Target, a phosphotransferase from Halobacterium: MASRCHRQRALAVSHGTGNVCFADGTPPEITGVLDWETAALGEPRTELGYLLFYWRDDGDPTPGLDAIRARYGDDHPDAVAEVAAAAEHGFYRYANRPGSPSRRELVERYEARTGLAFDHGRFYRAHAALGLAAVWEDSHARRVAAGEPTDWEPLLDYTAAVTASIVDGEFEA
Starting binder, a 79-residue minibinder: MSYDYDEFFDFDDDEDDDEEVKEFKQYLKKLFKKSEKRGNKRMLKLLFLIKKLFNELKKEDPKVAEEFVKNFVELFKKL

Here is the predicted structure of the unmutated complex.
Amino acid sequence: MASRCHRQRALAVSHGTGNVCFADGTPPEITGVLDWETAALGEPRTELGYLLFYWRDDGDPTPGLDAIRARYGDDHPDAVAEVAAAAEHGFYRYANRPGSPSRRELVERYEARTGLAFDHGRFYRAHAALGLAAVWEDSHARRVAAGEPTDWEPLLDYTAAVTASIVDGEFEA
Amino acid sequence: MSYDYDEFFDFDDDEDDDEEVKEFKQYLKKLFKKSEKRGNKRMLKLLFLIKKLFNELKKEDPKVAEEFVKNFVELFKKL
């Protein structure tokens, strides 16, 4: 399967669906990141929270990555490589590339284009992270119960570690 | 690492909590017990972080805490 991601153009990163994934062939346009037309499909601050969770700034922490490599590197090398890529570049293809905006710049663009303040950014990122992690954990558990193969444990461990870091205020912006 | 059941359930259960906050706390407690029985350490960690964030947000901005509660109650119904 190419992706477990929701493939619709509406910000289908609606919380709690479980259809969001790492592989993203069609990310939102950076300049249209929270297009107000797209924001009208859901709570705009919640949608920005999901984007900020997926985003990666230079110098962001990579909590737990060494432990994940040690624990899963032999049995799940491809899954570990995907987690390492997310730790370096974020969950979107363009989240951390030369010329990509920072999370702070994304928030500033949102506020400028909508006229809405984005207060409590840590809360909205943590909410997105917690929701995705819970949904992914539940989906993993269902696959295990059905006897289906899964290699999601490196991602699940990483996501839990990143979520704790967000809650503890260790990510800027 | 195991999470202390009594520590997790040390919500300041307030008789003045509205019904949605009561429902949120009930779902958290139910999911914690389920996850503990199954040995799901990642879910236990996530639930503890949800509790931690709720407690912080309630002190900081009760209106945003209400939004948090509504969003997680809807999520919990799907799990």

Phosphotransferases move phosphate groups from one molecule to another. The structures and binding effects described here are all computed; nothing has been measured at the bench.

The site is mostly helical. Its middle is nonpolar, with target residues Phe123, Ala126, Leu130, Ala133, Ala134 and Val167. Charge surrounds it: Arg45 and Arg122 are basic, while Glu137, Asp138, Asp157 and Asp168 are acidic. Target His120 and His127 add polar, aromatic surface. The binder covers this site with its second and third helices and the loops beside them. The starting design is the first baseline.

## Variant 1: K52F

Lys52 sits on binder helix 2. In the baseline its chain lies against target Val167 and its charge pairs with target Asp168. The replacement is phenylalanine.

The K52F variant's engagement with the target likely remains steady, and the baseline stays as it is.

Phe52 keeps the Val167 contact but has no charge to offer Asp168. Nearby, binder Glu56 now touches target Phe123, while binder Val64 and Phe68 let go of it. A plausible reading is that nonpolar contact makes up for the lost salt bridge.

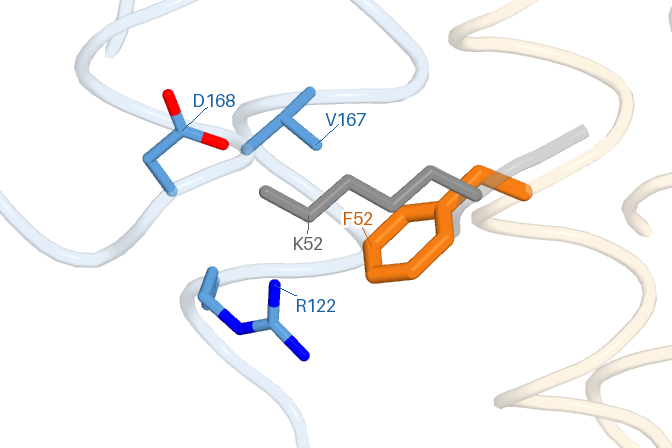
Close-up of K52F, with the old side chain in gray, the new one in orange and target residues Arg122, Val167 and Asp168 in blue. Dashes in these pictures mark polar contacts in a single prediction; the discussion ignores those that don't recur across predictions.

## Variant 2: R42L/E56A

Both replacements are on binder helix 2. Arg42 forms salt bridges with target Glu137 and Asp157 and also lies against Leu156. Glu56 forms a salt bridge with target Arg122.

By prediction, the R42L/E56A variant looks like a much worse binder than the running best. The baseline is kept.

Leu42 holds only Leu156, and Ala56 rests against Phe123. Every salt bridge made by the two old side chains is gone, which probably explains much of the drop. The variant cannot say which replacement costs more.

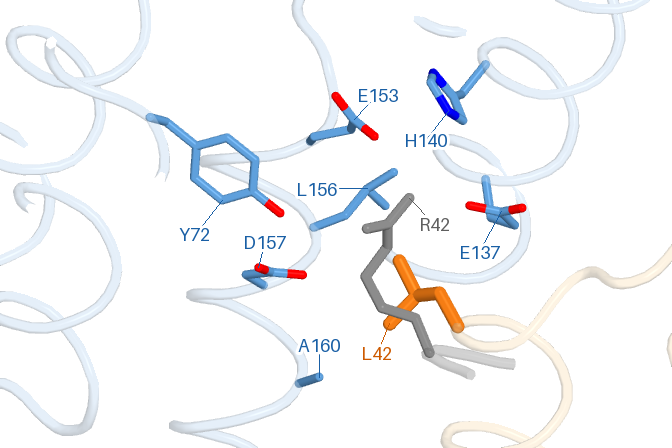
Close-up of R42L, with target residues Glu137, Glu153, Leu156 and Asp157 among those drawn.

## Variant 3: E56L/L75F

Glu56 is again the partner of target Arg122. Leu75, on binder helix 3, only grazes target Gly131, Ala134 and Val135. They become leucine and phenylalanine.

Per the model, binding after E56L/L75F, relative to the running best, moves downward. The baseline does not change.

Phe75 does find more surface, meeting target His15, Gly131 and Val135. Leu56 makes only slight contact with Arg122 and cannot pair with its charge. Binder Asn71 swaps its contact with target His127 for a hydrogen bond to Thr46, and binder Asn40 loses its packing against Glu137. The missing salt bridge is a likely contributor, though the two replacements are not separated.

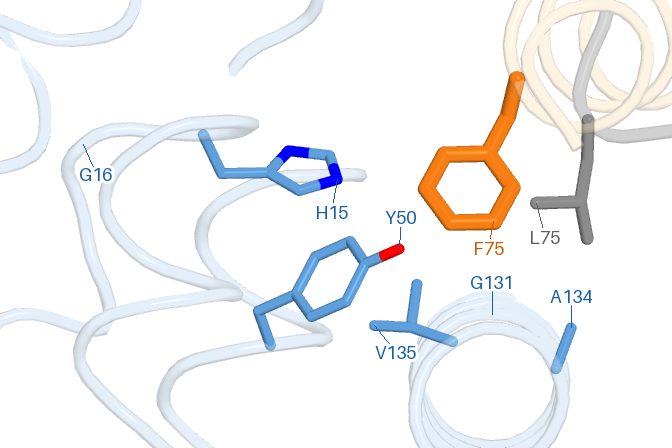
Close-up of L75F, with target residues His15, Gly131, Ala134 and Val135 among those drawn.

## Variant 4: L57D/F72G

Leu57, near the end of binder helix 2, rests on target Phe123. Phe72, on helix 3, covers target His127 and Leu130. The replacements are aspartate and glycine.

Variant L57D/F72G -> predicted affinity loss. The baseline carries on unaltered.

Asp57 hydrogen-bonds to target His120 instead of covering Phe123, and Gly72 has almost nothing to place against His127. The binder also shifts: its Lys34 and Arg38 now pair with Asp138, and Arg42 with Glu153. These new salt bridges do not seem to repay the nonpolar contact given up, but the share of each replacement is unknown.

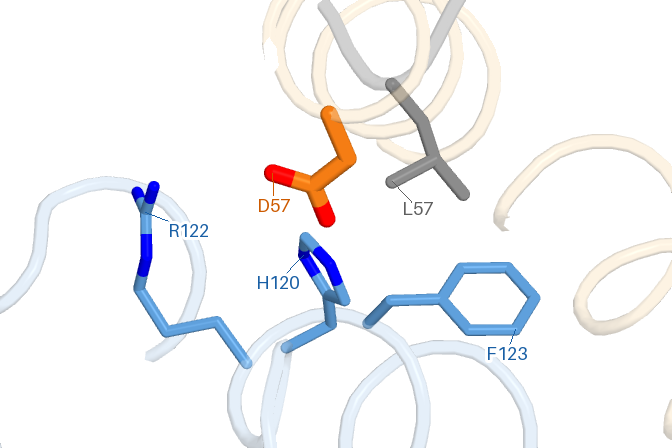
Close-up of L57D, with target residues His120, Arg122 and Phe123 drawn.

## Variant 5: N71D

Asn71 is on binder helix 3, against target His127, with no hydrogen bond to it. Aspartate has nearly the same size but carries a negative charge.

Once N71D is in the sequence, predicted affinity will be higher. This variant becomes the new baseline.

Asp71 still touches His127 and now hydrogen-bonds to it as well. Binder Glu60 gains contact with Phe123, while Val64 and Phe68 lose theirs and Leu46 leaves Leu130. The added polar bond is the likeliest source of the gain, since an acid suits a histidine neighbor.

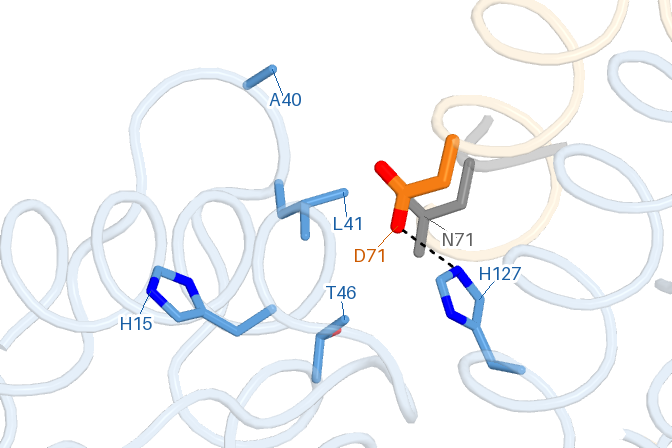
Close-up of N71D, with target residues His15, Thr46 and His127 among those drawn.

## Variant 6: K45F

Lys45, on binder helix 2, lies loosely over target Ala160, Ala161 and Ala164. Phenylalanine takes its place.

The K45F variant's engagement with the target likely holds steady, so the baseline stands.

Phe45 sits more firmly against Ala160 and Ala164, yet no gain is predicted. The contacts do not explain why; alanines are small, and may simply give the ring little to hold.

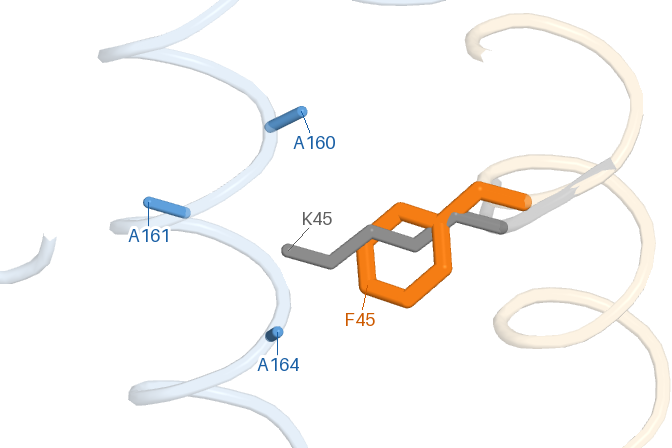
Close-up of K45F, with target residues Ala160, Ala161 and Ala164 drawn.

## Variant 7: F72M

Phe72, on binder helix 3, now covers target His127, Leu130 and Gly131. Methionine is also nonpolar, but flexible and without a ring.

The F72M variant looks, by prediction, like neither a better nor a worse binder than the running best. The baseline is retained.

Met72 keeps only a light touch on His127. Binder Phe68, one turn earlier on the helix, picks up Leu130, which may offset part of the loss.

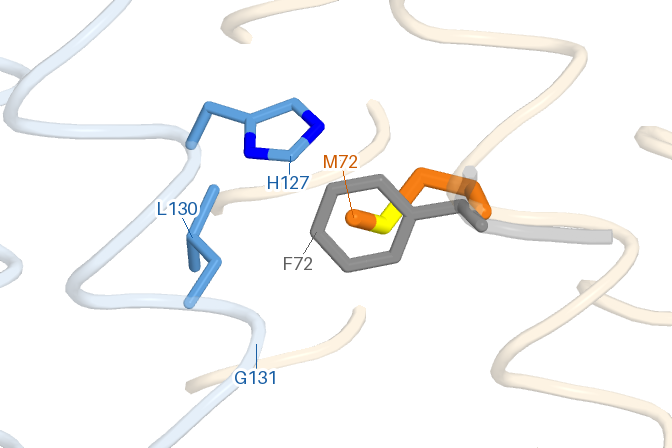
Close-up of F72M, with target residues His127, Leu130 and Gly131 drawn.

## Variant 8: F68Y

In the current baseline, Phe68 on binder helix 3 lies against target His127. Tyrosine keeps the ring and adds a hydroxyl.

Per the model, binding after F68Y, relative to the running best, moves neither up nor down. The baseline is unchanged.

Tyr68 makes the same His127 contact and no recorded hydrogen bond. The ring probably does the work here, with the hydroxyl adding nothing visible.

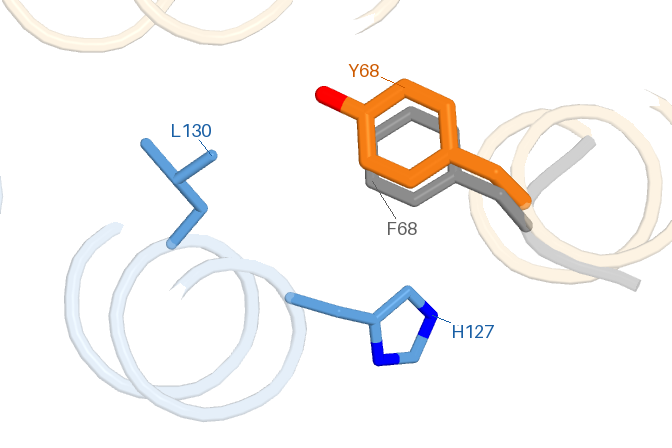
Close-up of F68Y, with target residues His127 and Leu130 drawn.

## Variant 9: E60Y/L79H

Glu60, at the end of binder helix 2, touches target Phe123. Leu79, the binder's last residue, lies against target Asp138. They become tyrosine and histidine.

Variant E60Y/L79H -> large predicted affinity loss. The baseline remains in place.

Tyr60 settles on nothing in the target, and His79 moves to Val135. The whole binder shifts, and two polar links break: Glu67 to target Tyr124, and Asp71 to His127. Losing those links fits the drop, but the contacts do not show which replacement sets off the shift.

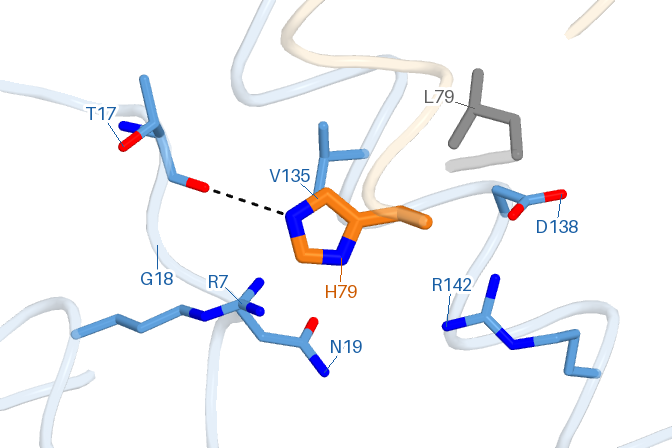
Close-up of L79H, the old binder laid onto the new pose, with target residues Val135, Asp138 and Arg142 among those drawn.

## Variant 10: F68V

The replacement returns to Phe68 and its contact with target His127. Valine stays nonpolar but is much smaller and has no ring.

Once F68V is in the sequence, predicted affinity will be lower. The baseline is not replaced.

Val68 touches target Tyr124 rather than His127. The pose shifts, and the binder loses Asn40's packing on Glu137, Glu60's contact with Phe123 and Glu67's hydrogen bond to Tyr124. Valine is probably too small to fill the space the ring occupies.

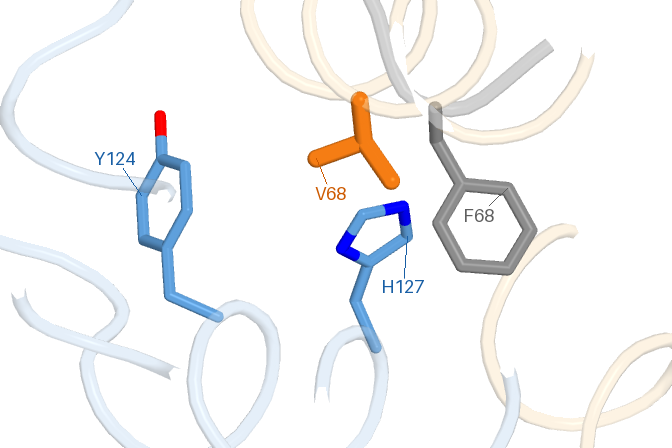
Close-up of F68V, with target residues Tyr124 and His127 drawn.

## Variant 11: N40K

Asn40 is in the loop just before binder helix 2, where it both hydrogen-bonds to and packs against target Glu137. Lysine is longer and positively charged.

The N40K variant's engagement with the target likely fades sharply. The baseline holds.

Despite its charge, Lys40 forms no salt bridge with Glu137 and only skims Ala141. The pose shifts, and the bonds from Glu67 to Tyr124 and from Asp71 to His127 disappear. Asparagine's smaller side chain seems to suit this spot better than a long one.

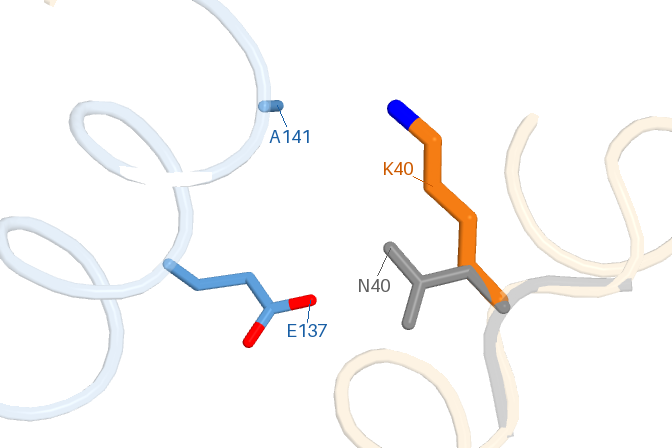
Close-up of N40K, with target residues Glu137 and Ala141 drawn.

## Variant 12: L57R

Leu57 again rests on target Phe123. This time arginine replaces it, with no other change.

The L57R variant looks, by prediction, like a much worse binder than the running best. The baseline stays put.

Arg57 hydrogen-bonds to target His120 but leaves Phe123 and comes near the like charge of target Arg45. The binder shifts, gaining the Asp138 and Glu153 salt bridges seen with L57D/F72G and losing the contacts of Asn40 and Arg42 with Glu137. A positive charge is a likely misfit beside Arg45.

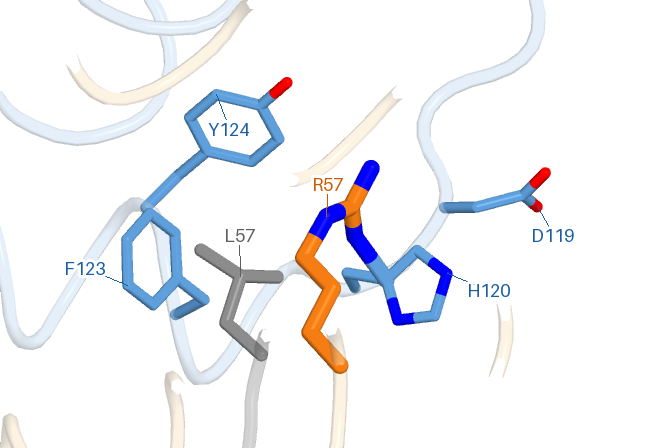
Close-up of L57R, with target residues Asp119, His120, Phe123 and Tyr124 drawn.

## Variant 13: L46I/L57Y

Both positions are on binder helix 2. Leu46 lies against target Ala133 and Ala160, and Leu57 against Phe123. Isoleucine and tyrosine replace them.

Per the model, binding after L46I/L57Y, relative to the running best, moves upward. This variant is the new baseline.

Tyr57 keeps Phe123 and adds His120, while Ile46 covers Ala133 and Ala134. Binder Val64 and Phe68 regain Phe123, and Leu75 reaches Gly131. An aromatic side chain plausibly suits the Phe123 and His120 pair, but the two replacements arrive together and share the credit.

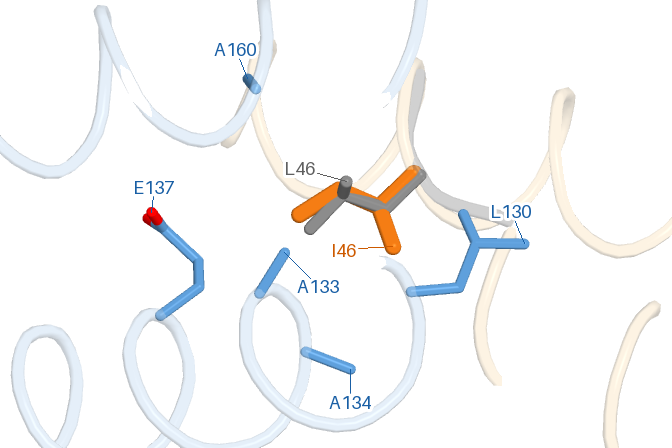
Close-up of L46I, with target residues Leu130, Ala133, Ala134, Glu137 and Ala160 drawn.

## Variant 14: L53E

Leu53, mid-helix 2 on the binder, fills the nonpolar space between target Phe123, Ala126 and Leu130. Glutamate brings a negative charge.

Variant L53E -> predicted affinity loss. The baseline persists.

Glu53 still touches Phe123 and reaches Val167, but gives up Ala126 and Leu130. The pose shifts, and Ile46 loses both its alanines. A charge placed among nonpolar side chains is the probable cause.

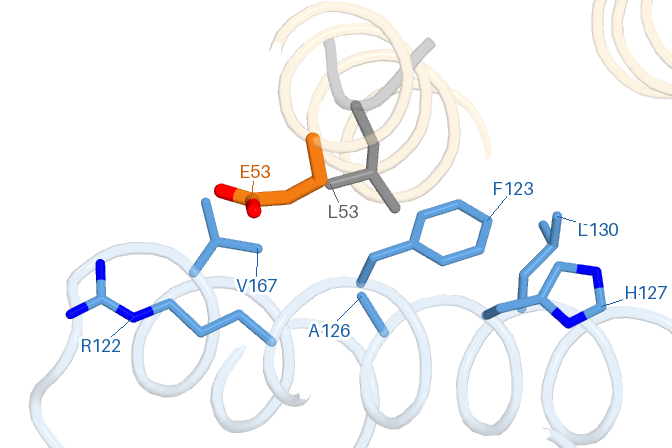
Close-up of L53E, with target residues Phe123, Ala126, Leu130 and Val167 among those drawn.

## Variant 15: E19D

Glu19 is on binder helix 1 and has no steady contact with the target. Aspartate keeps the charge on a shorter chain.

Once E19D is in the sequence, predicted affinity will be unchanged. The baseline is left alone.

Asp19 makes no target contact either; the one difference is that binder Val64 now touches His120. A small change this far from the interface would be expected to matter little.

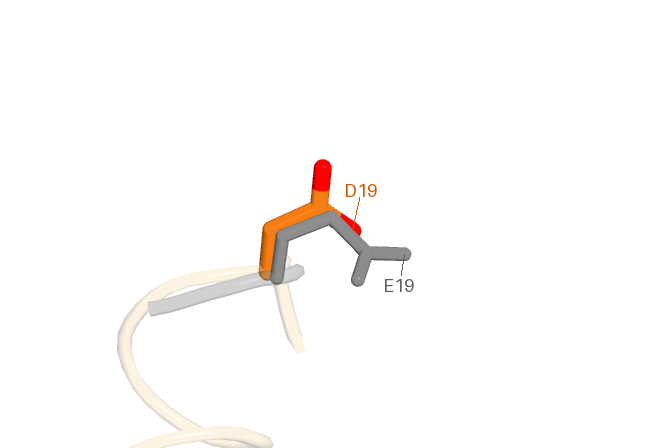
Close-up of E19D, with no target residue close enough to be drawn.

## Variant 16: E67Y/F68T

These neighbors are on binder helix 3. Glu67 hydrogen-bonds to target Tyr124, and Phe68 now covers Phe123, His127 and Leu130. They become tyrosine and threonine.

The E67Y/F68T variant's engagement with the target likely fades. The baseline is kept.

Tyr67 only brushes target Glu43 and Thr46, without the bond to Tyr124. Thr68 keeps Phe123 and His127 but loses Leu130. Losing a polar link and a large ring together fits the result, though neither can be blamed alone.

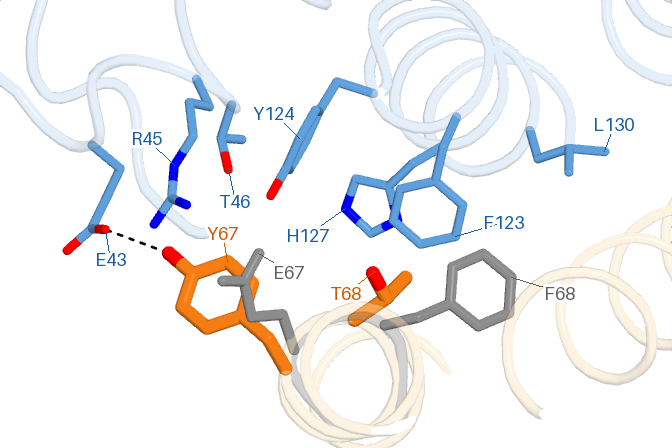
Close-up of E67Y/F68T, with target residues Glu43, Thr46, Tyr124, His127 and Leu130 among those drawn.

## The best design

The overall best is the baseline set by L46I/L57Y, which also carries N71D. It is predicted to bind better than the starting design.

Final binder: MSYDYDEFFDFDDDEDDDEEVKEFKQYLKKLFKKSEKRGNKRMLKILFLIKKLFNEYKKEDPKVAEEFVKDFVELFKKL

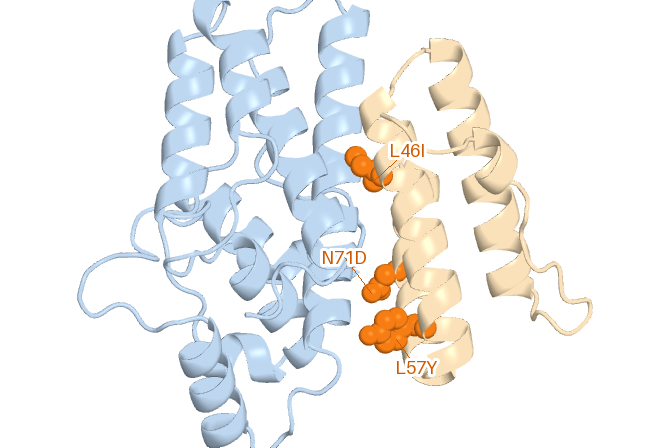
The whole final complex, target in pale blue and binder in pale orange, with the side chains that differ from the start as orange spheres.

## What this target wants

The predictions favor a nonpolar core along binder helices 2 and 3. Position 53 needs a nonpolar side chain facing Phe123, Ala126 and Leu130; glutamate there is predicted to hurt. Position 68 favors an aromatic ring: phenylalanine and tyrosine rank alike, valine does worse, and threonine does worse alongside a change at 67. Position 72 tolerates methionine in place of phenylalanine.

Position 57 should cover Phe123. Arginine alone is strongly disfavored, and aspartate fares badly in a pair. Tyrosine is in the best design, but its benefit is not separated from that of isoleucine at 46.

Polar partners matter around this core. Aspartate at 71, beside His127, is the one gain traced to a single replacement. Asparagine at 40 suits Glu137, and lysine is a poor substitute. Arginine at 42 and glutamate at 56 answer the target's acidic residues and Arg122. Removing them together is costly, and losing Glu56 alongside L75F also hurts, but neither has been tested alone. Glutamate at 67 is worth keeping for Tyr124, with the same caution.

Not every contact is decisive. Phenylalanine at 52 or 45 changes little, even where a salt bridge is lost, and position 19 lies outside the interface. The main things to avoid are charge against the nonpolar center, a small side chain at 68, and new salt bridges bought by shifting the binder away from its core contacts.